The site on this archaeal thioredoxin family protein poses a problem of mixed chemistry. Acidic and basic side chains share a small surface with tryptophan rings and glycine-containing loops, and a binder has to accommodate them all in one arrangement.

Target sequence: MLAMFETSEKKELMGKIAKEKSLVLFYASWCPDCARFMPTFNSLASKTKVTLLKAVIDEDENPIWDDFKIGRVPTVVLFENGKEKGRVEEKGGSIDAAKLKRLL

Starting minibinder, 67 residues: GNADEEEWERRIVDIVKRRLLEIRRRFGNSAATRELMERRIDRVFEATGSYRIRYVLLNFLDELEAQ

Predicted structure:
Amino acid sequence: MLAMFETSEKKELMGKIAKEKSLVLFYASWCPDCARFMPTFNSLASKTKVTLLKAVIDEDENPIWDDFKIGRVPTVVLFENGKEKGRVEEKGGSIDAAKLKRLL
Amino acid sequence: GNADEEEWERRIVDIVKRRLLEIRRRFGNSAATRELMERRIDRVFEATGSYRIRYVLLNFLDELEAQ
């Protein structure tokens, strides 16, 4: 089975999103809503050709929080040519499925 | 340790939840009141640096809004 790329390192994440159009899940392992959303995010692998990436940002000191302006988890962000094209943030414990679909 | 940090976080969350409920009780359920509660959460974040506390408090506001 292929494991989806996951990193907690800003440098690795930046390198991946510069290479190709990417949908990135920003999440924390302490986040129950993230765990609930994970199967939905993983299922996108069979529904899109966009590269799926995970950024795990457990520590408050991780620069990803600030540098990608992540204020809530889970948050999904679409990048193209290294630039953010759109995002969907958690609200009320979930990611809106219709908004996520429109982002792709 | 982690147990002490978790206890400290719970105390902060409990105190702030009570303050947010007081704000809502005094000023009602409106967008302006939501903004006041968010400003309080922002000040808690400035003092604590904790994304976990912020996560819990923002979810609490969303729960109140859904009522």

All structures and effects described here come from computation, and none from experiment. Each variant is made from, and compared with, the best design so far, called the template. Mutated positions always belong to the binder, which initially meets the target mainly through helix 3.

The first variant changes R to E at position 54 in helix 3, where the arginine hydrogen-bonds to the backbone of target G71. The predicted effect is strongly negative. No reliable bound arrangement emerges, so new contacts cannot be assigned. A carboxylate cannot donate a hydrogen bond, and it may also be unwelcome near this acid-rich site.

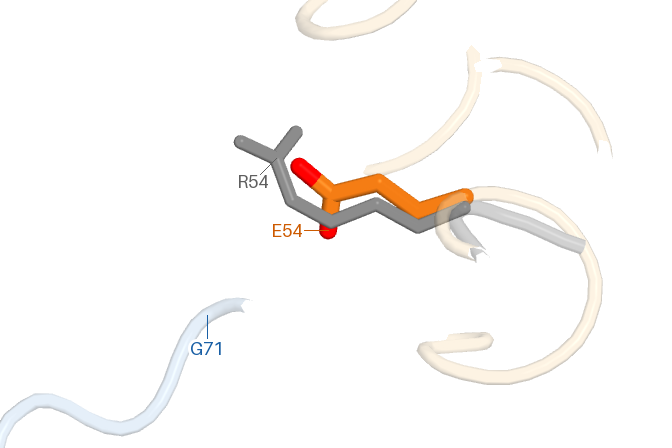
R to E at position 54 near target G71, laid onto the earlier pose, with the old side chain gray, the new one orange and target residues blue. These views use one predicted model apiece and draw its polar contacts as dashes; only those that persist from model to model count as bonds in the text.

At position 62 in helix 3, D becomes E. The aspartate forms a salt bridge with target R72, rests against G92 and hydrogen-bonds to its backbone, with the like-charged E90 nearby. This mutation is predicted to impair binding. The binder docks differently, and E62 finds no lasting partner. Since the charge is unchanged, the extra methylene probably spoils the fit.

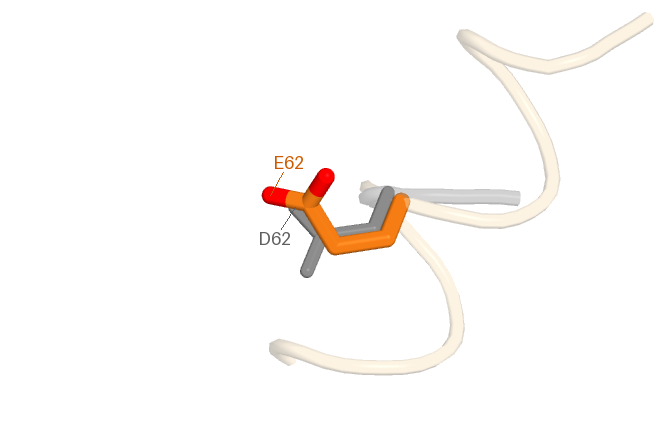
D to E at position 62, with the old binder laid onto the new pose.

Next comes Y to E at position 55. This helix 3 tyrosine lies across target W30, C31, P32 and D33, hydrogen-bonding to both the side chain and backbone of D33. The predicted effect is negative. In the altered pose, E55 holds no consistent contact. Glutamate lacks the broad ring and would bring a like charge toward D33.

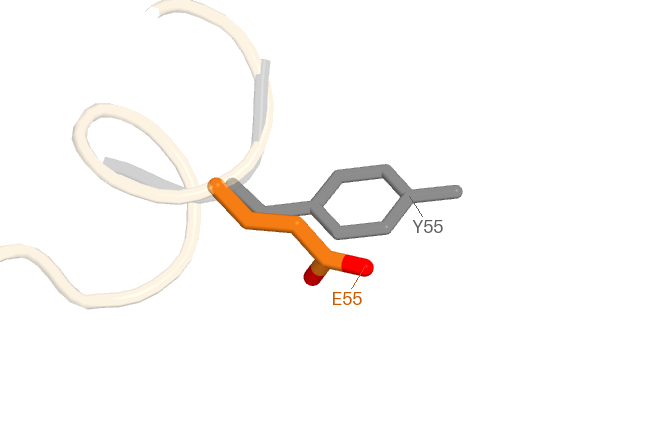
Y to E at position 55, with the old binder superposed on the new pose.

Another variant takes Y to R at position 55, replacing the same ring over target W30 through D33. Binding is again predicted to be impaired. The binder relocates and R55 stays unengaged, although it could in principle pair with D33. With both charges disfavored, the tyrosine's shape and hydroxyl seem to be what this patch suits.

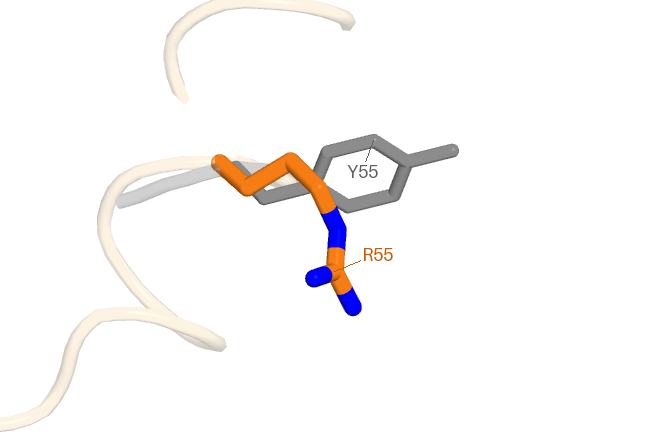
Y to R at position 55, with the old binder overlaid on the new pose.

Binder R52, also in helix 3, leans against target W30. Changing R to Q at position 52 has a negative predicted effect. Q52 does not keep that contact, the pose shifts, and binder Y51 loses its hydrogen bond to target D66. A long, cationic side chain plausibly suits the indole ring better than a shorter amide.

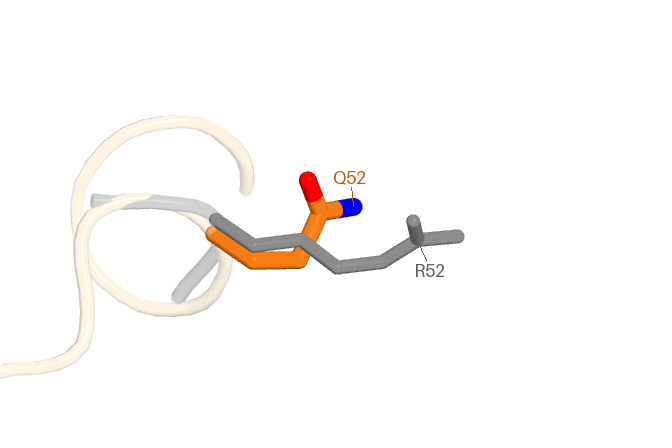
R to Q at position 52, with the old binder laid onto the new pose.

The mutation L to W at position 58 replaces a helix 3 leucine that sits against target R72. It is predicted to impair binding severely. W58 still touches R72, but the pose shifts. Tryptophan often stacks well with arginine, yet here its bulk probably disturbs the seating of the helix.

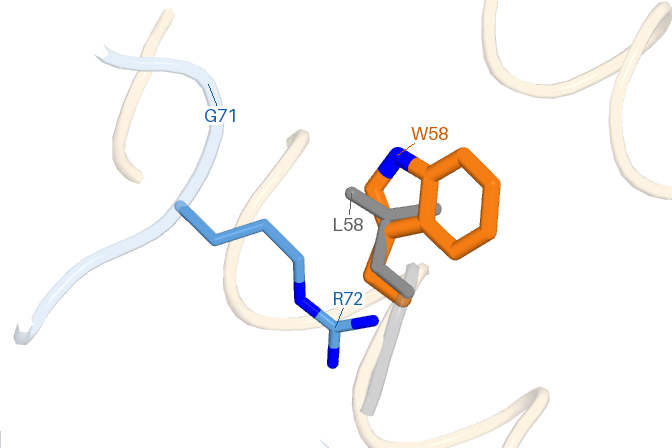
L to W at position 58, with target G71 and R72.

Returning to the arginine that bonds to the backbone of target G71, a variant makes R to K at position 54. The predicted effect is neutral, and the template stays. K54 has no persistent contact and the binder docks differently. Set beside the glutamate result, this suggests that charge matters more than that particular hydrogen bond, though the changed pose leaves doubt.

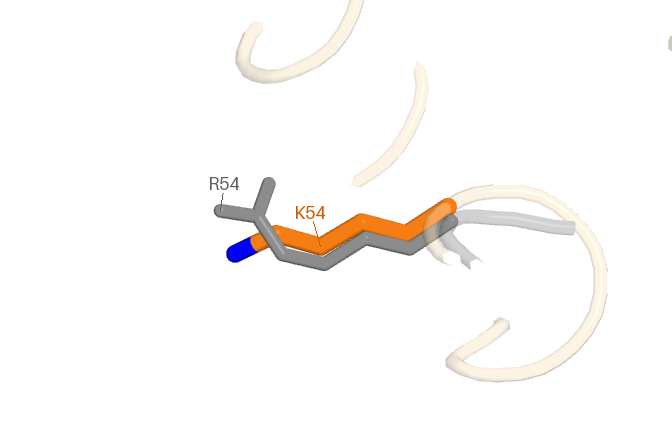
R to K at position 54, with the old binder superposed on the new pose.

In the loop before helix 3, S becomes G at position 50, where the serine only grazes target D60. The predicted effect is negative. G50 grazes D60 as well, so the contacts offer no explanation. Glycine may loosen the loop or remove a cap at the start of the helix.

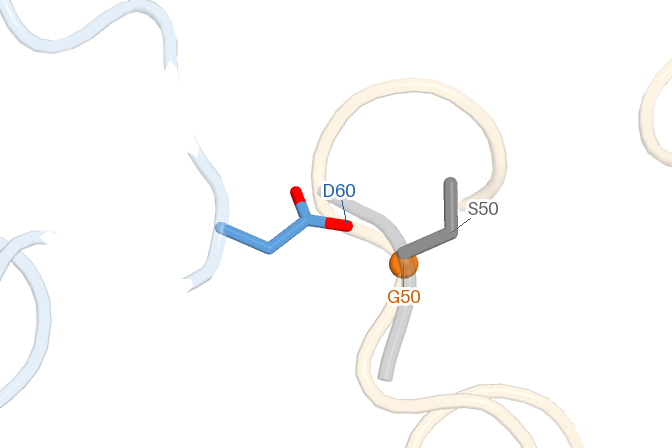
S to G at position 50, with target D60.

In helix 1, E changes to R at position 5, a glutamate with no regular target contact. This is predicted to improve binding, and the variant becomes the template. R5 has no regular partner in this model either, and the only new feature is that binder E9 approaches the like-charged target D60. That does not explain a gain, but the charge reversal may ease longer-range repulsion from the target's acidic stretch around E59 and D60.

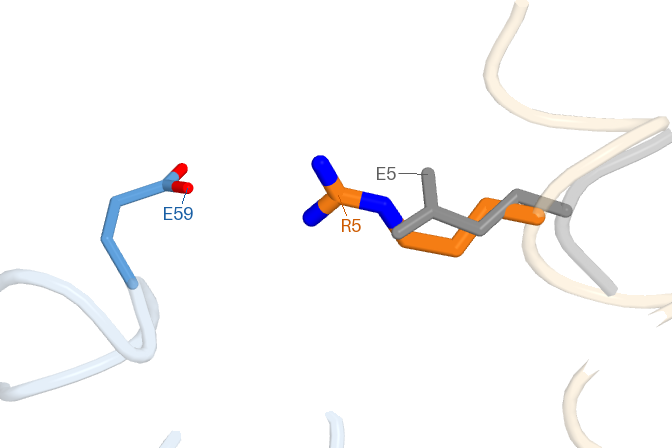
E to R at position 5, with target E59.

With R5 carried forward, R to T at position 52 replaces the arginine resting on target W30. Binding is predicted to suffer. T52 merely brushes W30 and D60 of the target. Like glutamine, threonine is shorter and uncharged, which supports the inference that covering this ring takes reach, positive charge or both.

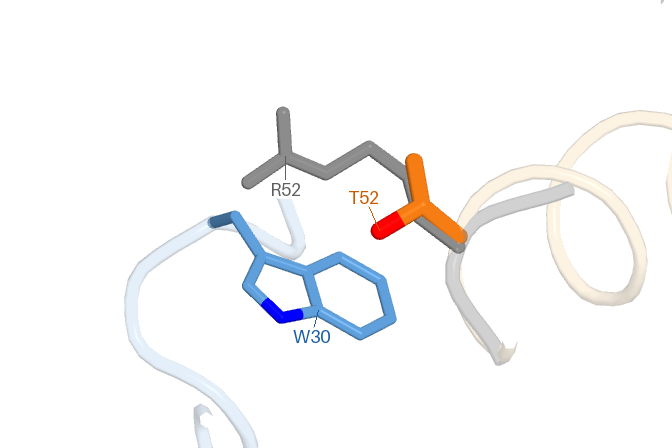
R to T at position 52, with target W30.

In the current template, binder D62 forms salt bridges with target R72 and K91 and keeps its contact and backbone hydrogen bond with G92. For D to R at position 62, the predicted effect is strongly negative. The binder takes another pose, leaving R62 without a stable contact. A long cation is probably repelled by the residues that held the aspartate.

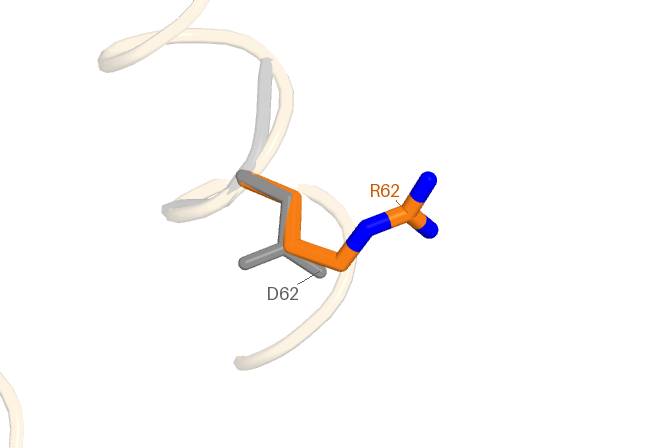
D to R at position 62, with the old binder overlaid on the new pose.

The following variant has N to Q at position 59 in helix 3, where the asparagine hydrogen-bonds to target D33 and R72. The mutation is predicted to impair binding greatly. Q59 keeps only the bond to D33. Binder D62 and E65 lose their salt bridges to target K91, which also moves away from binder R34, and D62 now lies near target E90. The longer amide apparently cannot span the same partners and unsettles the neighboring network.

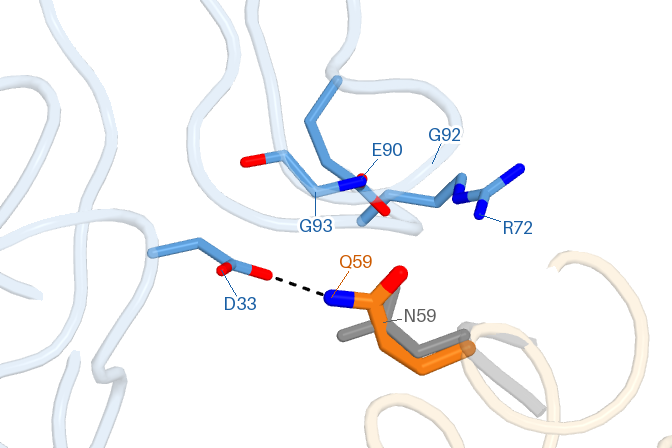
N to Q at position 59, with target D33, R72, E90, G92 and G93.

D to T at position 62 exchanges the aspartate held by target R72, K91 and G92 for a small neutral residue. Here the predicted effect is negative. The pose changes and T62 has no dependable contact. Taken with glutamate and arginine, this implies that the position needs both negative charge and short reach.

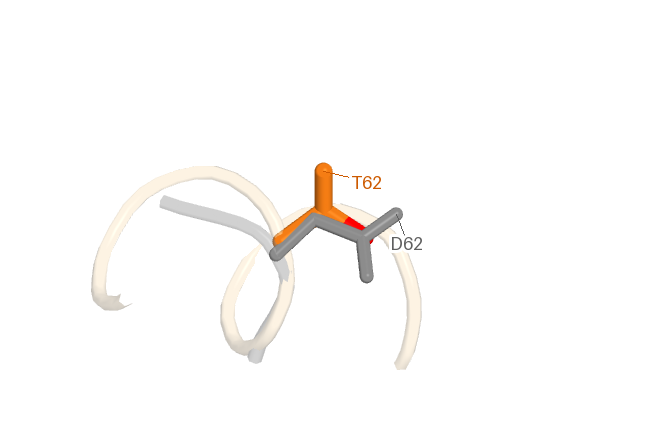
D to T at position 62, with the old binder laid onto the new pose.

At the start of helix 3, Y becomes R at position 51. The tyrosine lies against target D60 and W65, hydrogen-bonds to D66, and bonds to D60 through its own backbone. The predicted effect is positive, making this the new template. R51 keeps the packing and the backbone bond, while adding contact with W30 and a hydrogen bond to the backbone of D60. The link to D66 becomes a salt bridge. Arginine likely suits this spot because it can lie along tryptophans while offering charge to the acids.

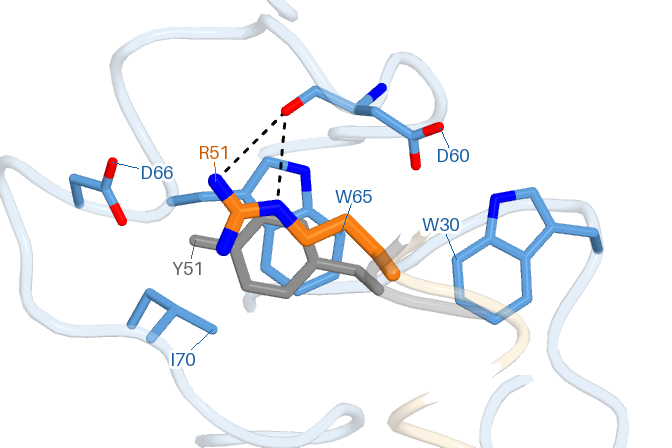
Y to R at position 51, with target W30, D60, W65, D66 and I70.

From the template carrying R5 and R51, R to V at position 51 replaces the side chain that reaches target W30, D60, W65 and D66. A large impairment of binding is predicted. The binder docks elsewhere or at another angle, with V51 disengaged. Tyrosine and arginine both offer length and a hydrogen-bonding tip, and valine presumably falls short for lack of these.

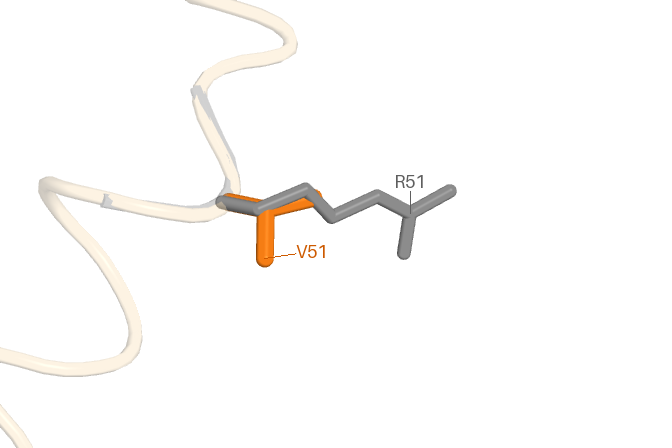
R to V at position 51, with the old binder superposed on the new pose.

In the loop, G changes to K at position 49, which has only a glancing contact with target D60. Predicted binding is essentially unchanged, and the mutation is not kept. K49 remains just as peripheral, while binder D62 comes near target E90. The added charge seems too poorly placed to form a salt bridge.

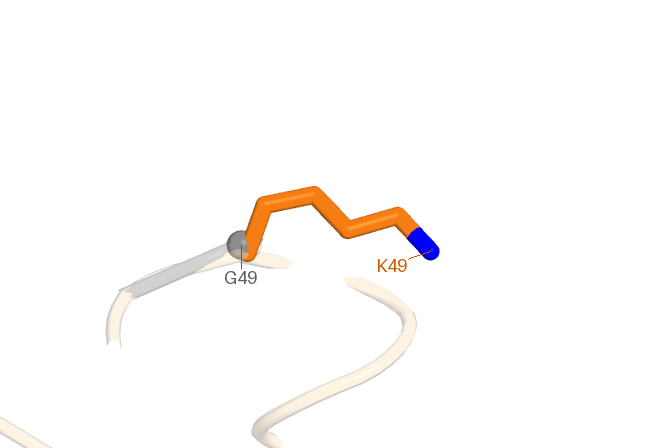
G to K at position 49.

The mutation D to E at position 14 concerns a helix 1 residue with no sustained target contact. Its predicted effect is negligible, so the template stands. E14 also stays clear of the target, where extra length presumably matters little.

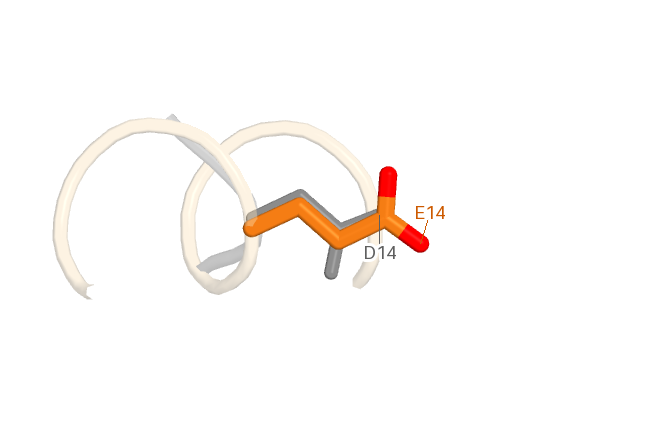
D to E at position 14.

Further along helix 1, L becomes A at position 21, another residue outside the interface. No appreciable change in binding is predicted, and the leucine is retained. A21 makes no target contact either, and the model appears to tolerate the smaller side chain.

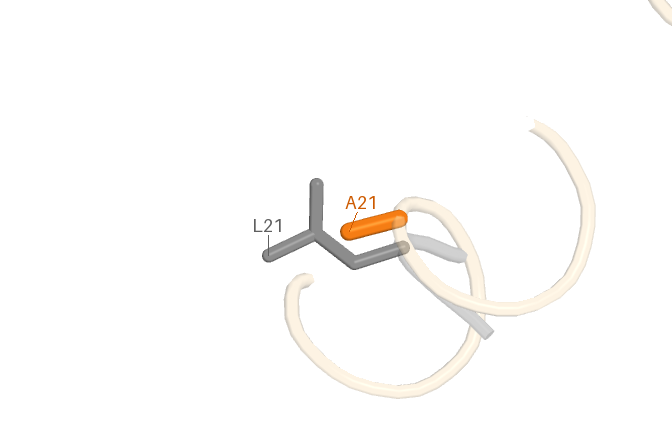
L to A at position 21.

In helix 2, D to E at position 42 alters an aspartate that does not engage the target. The predicted effect is neutral, and the mutation is set aside. E42 remains uninvolved. Binder R54 settles against target G71 and binder D62 nears target E90, small adjustments with no evident net consequence.

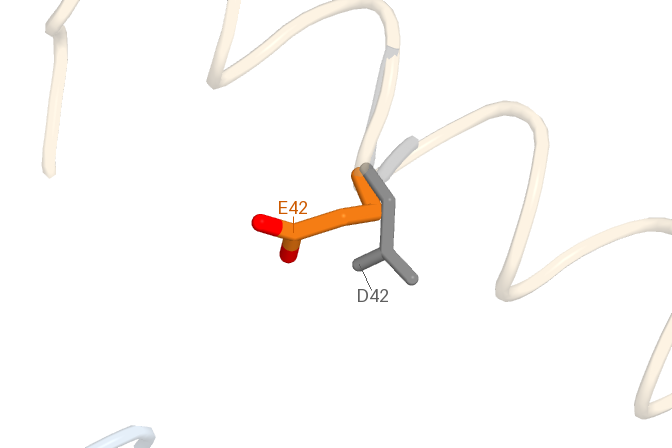
D to E at position 42.

The best design overall combines E to R at position 5 with Y to R at position 51: GNADREEWERRIVDIVKRRLLEIRRRFGNSAATRELMERRIDRVFEATGSRRIRYVLLNFLDELEAQ

It is predicted to bind far better than the start, with a confidently modelled interface. In this complex binder R5 forms a salt bridge with target D60, a contact absent when the mutation first appeared.

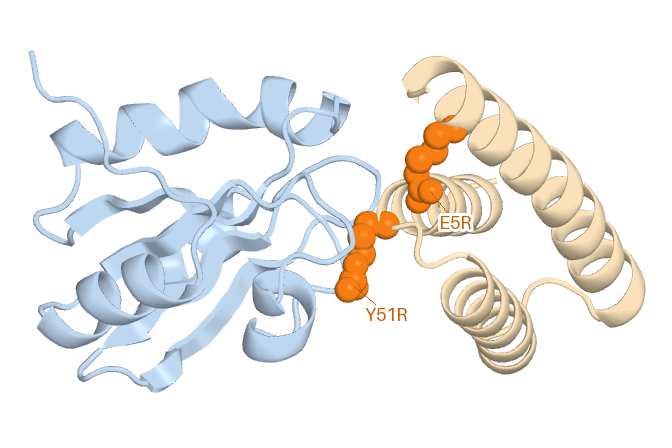
The final complex, with the target pale blue, the binder pale orange and side chains that differ from the start as orange spheres.

For this target, the predictions favor a helix whose charges follow the surface. At one end, binder position 51 does best with arginine, reaching target W30, D60, W65 and D66, while R52 covers W30 and R5 adds positive charge near D60. In the middle, they favor tyrosine at 55 over target W30 through D33, a basic residue at 54, a compact leucine at 58 against target R72, and asparagine at 59 linking target D33 and R72. At the other end, aspartate at 62 fits target R72, K91 and G92, supported by binder E65, which pairs with K91 but was not varied.

The predictions disfavor an acid at 54, a cation or neutral threonine at 62, charged replacements at 55, shorter side chains at 51 or 52, glycine at 50 and tryptophan at 58. At positions 59 and 62, even one extra methylene is predicted to impair binding, so side-chain length deserves as much attention as charge.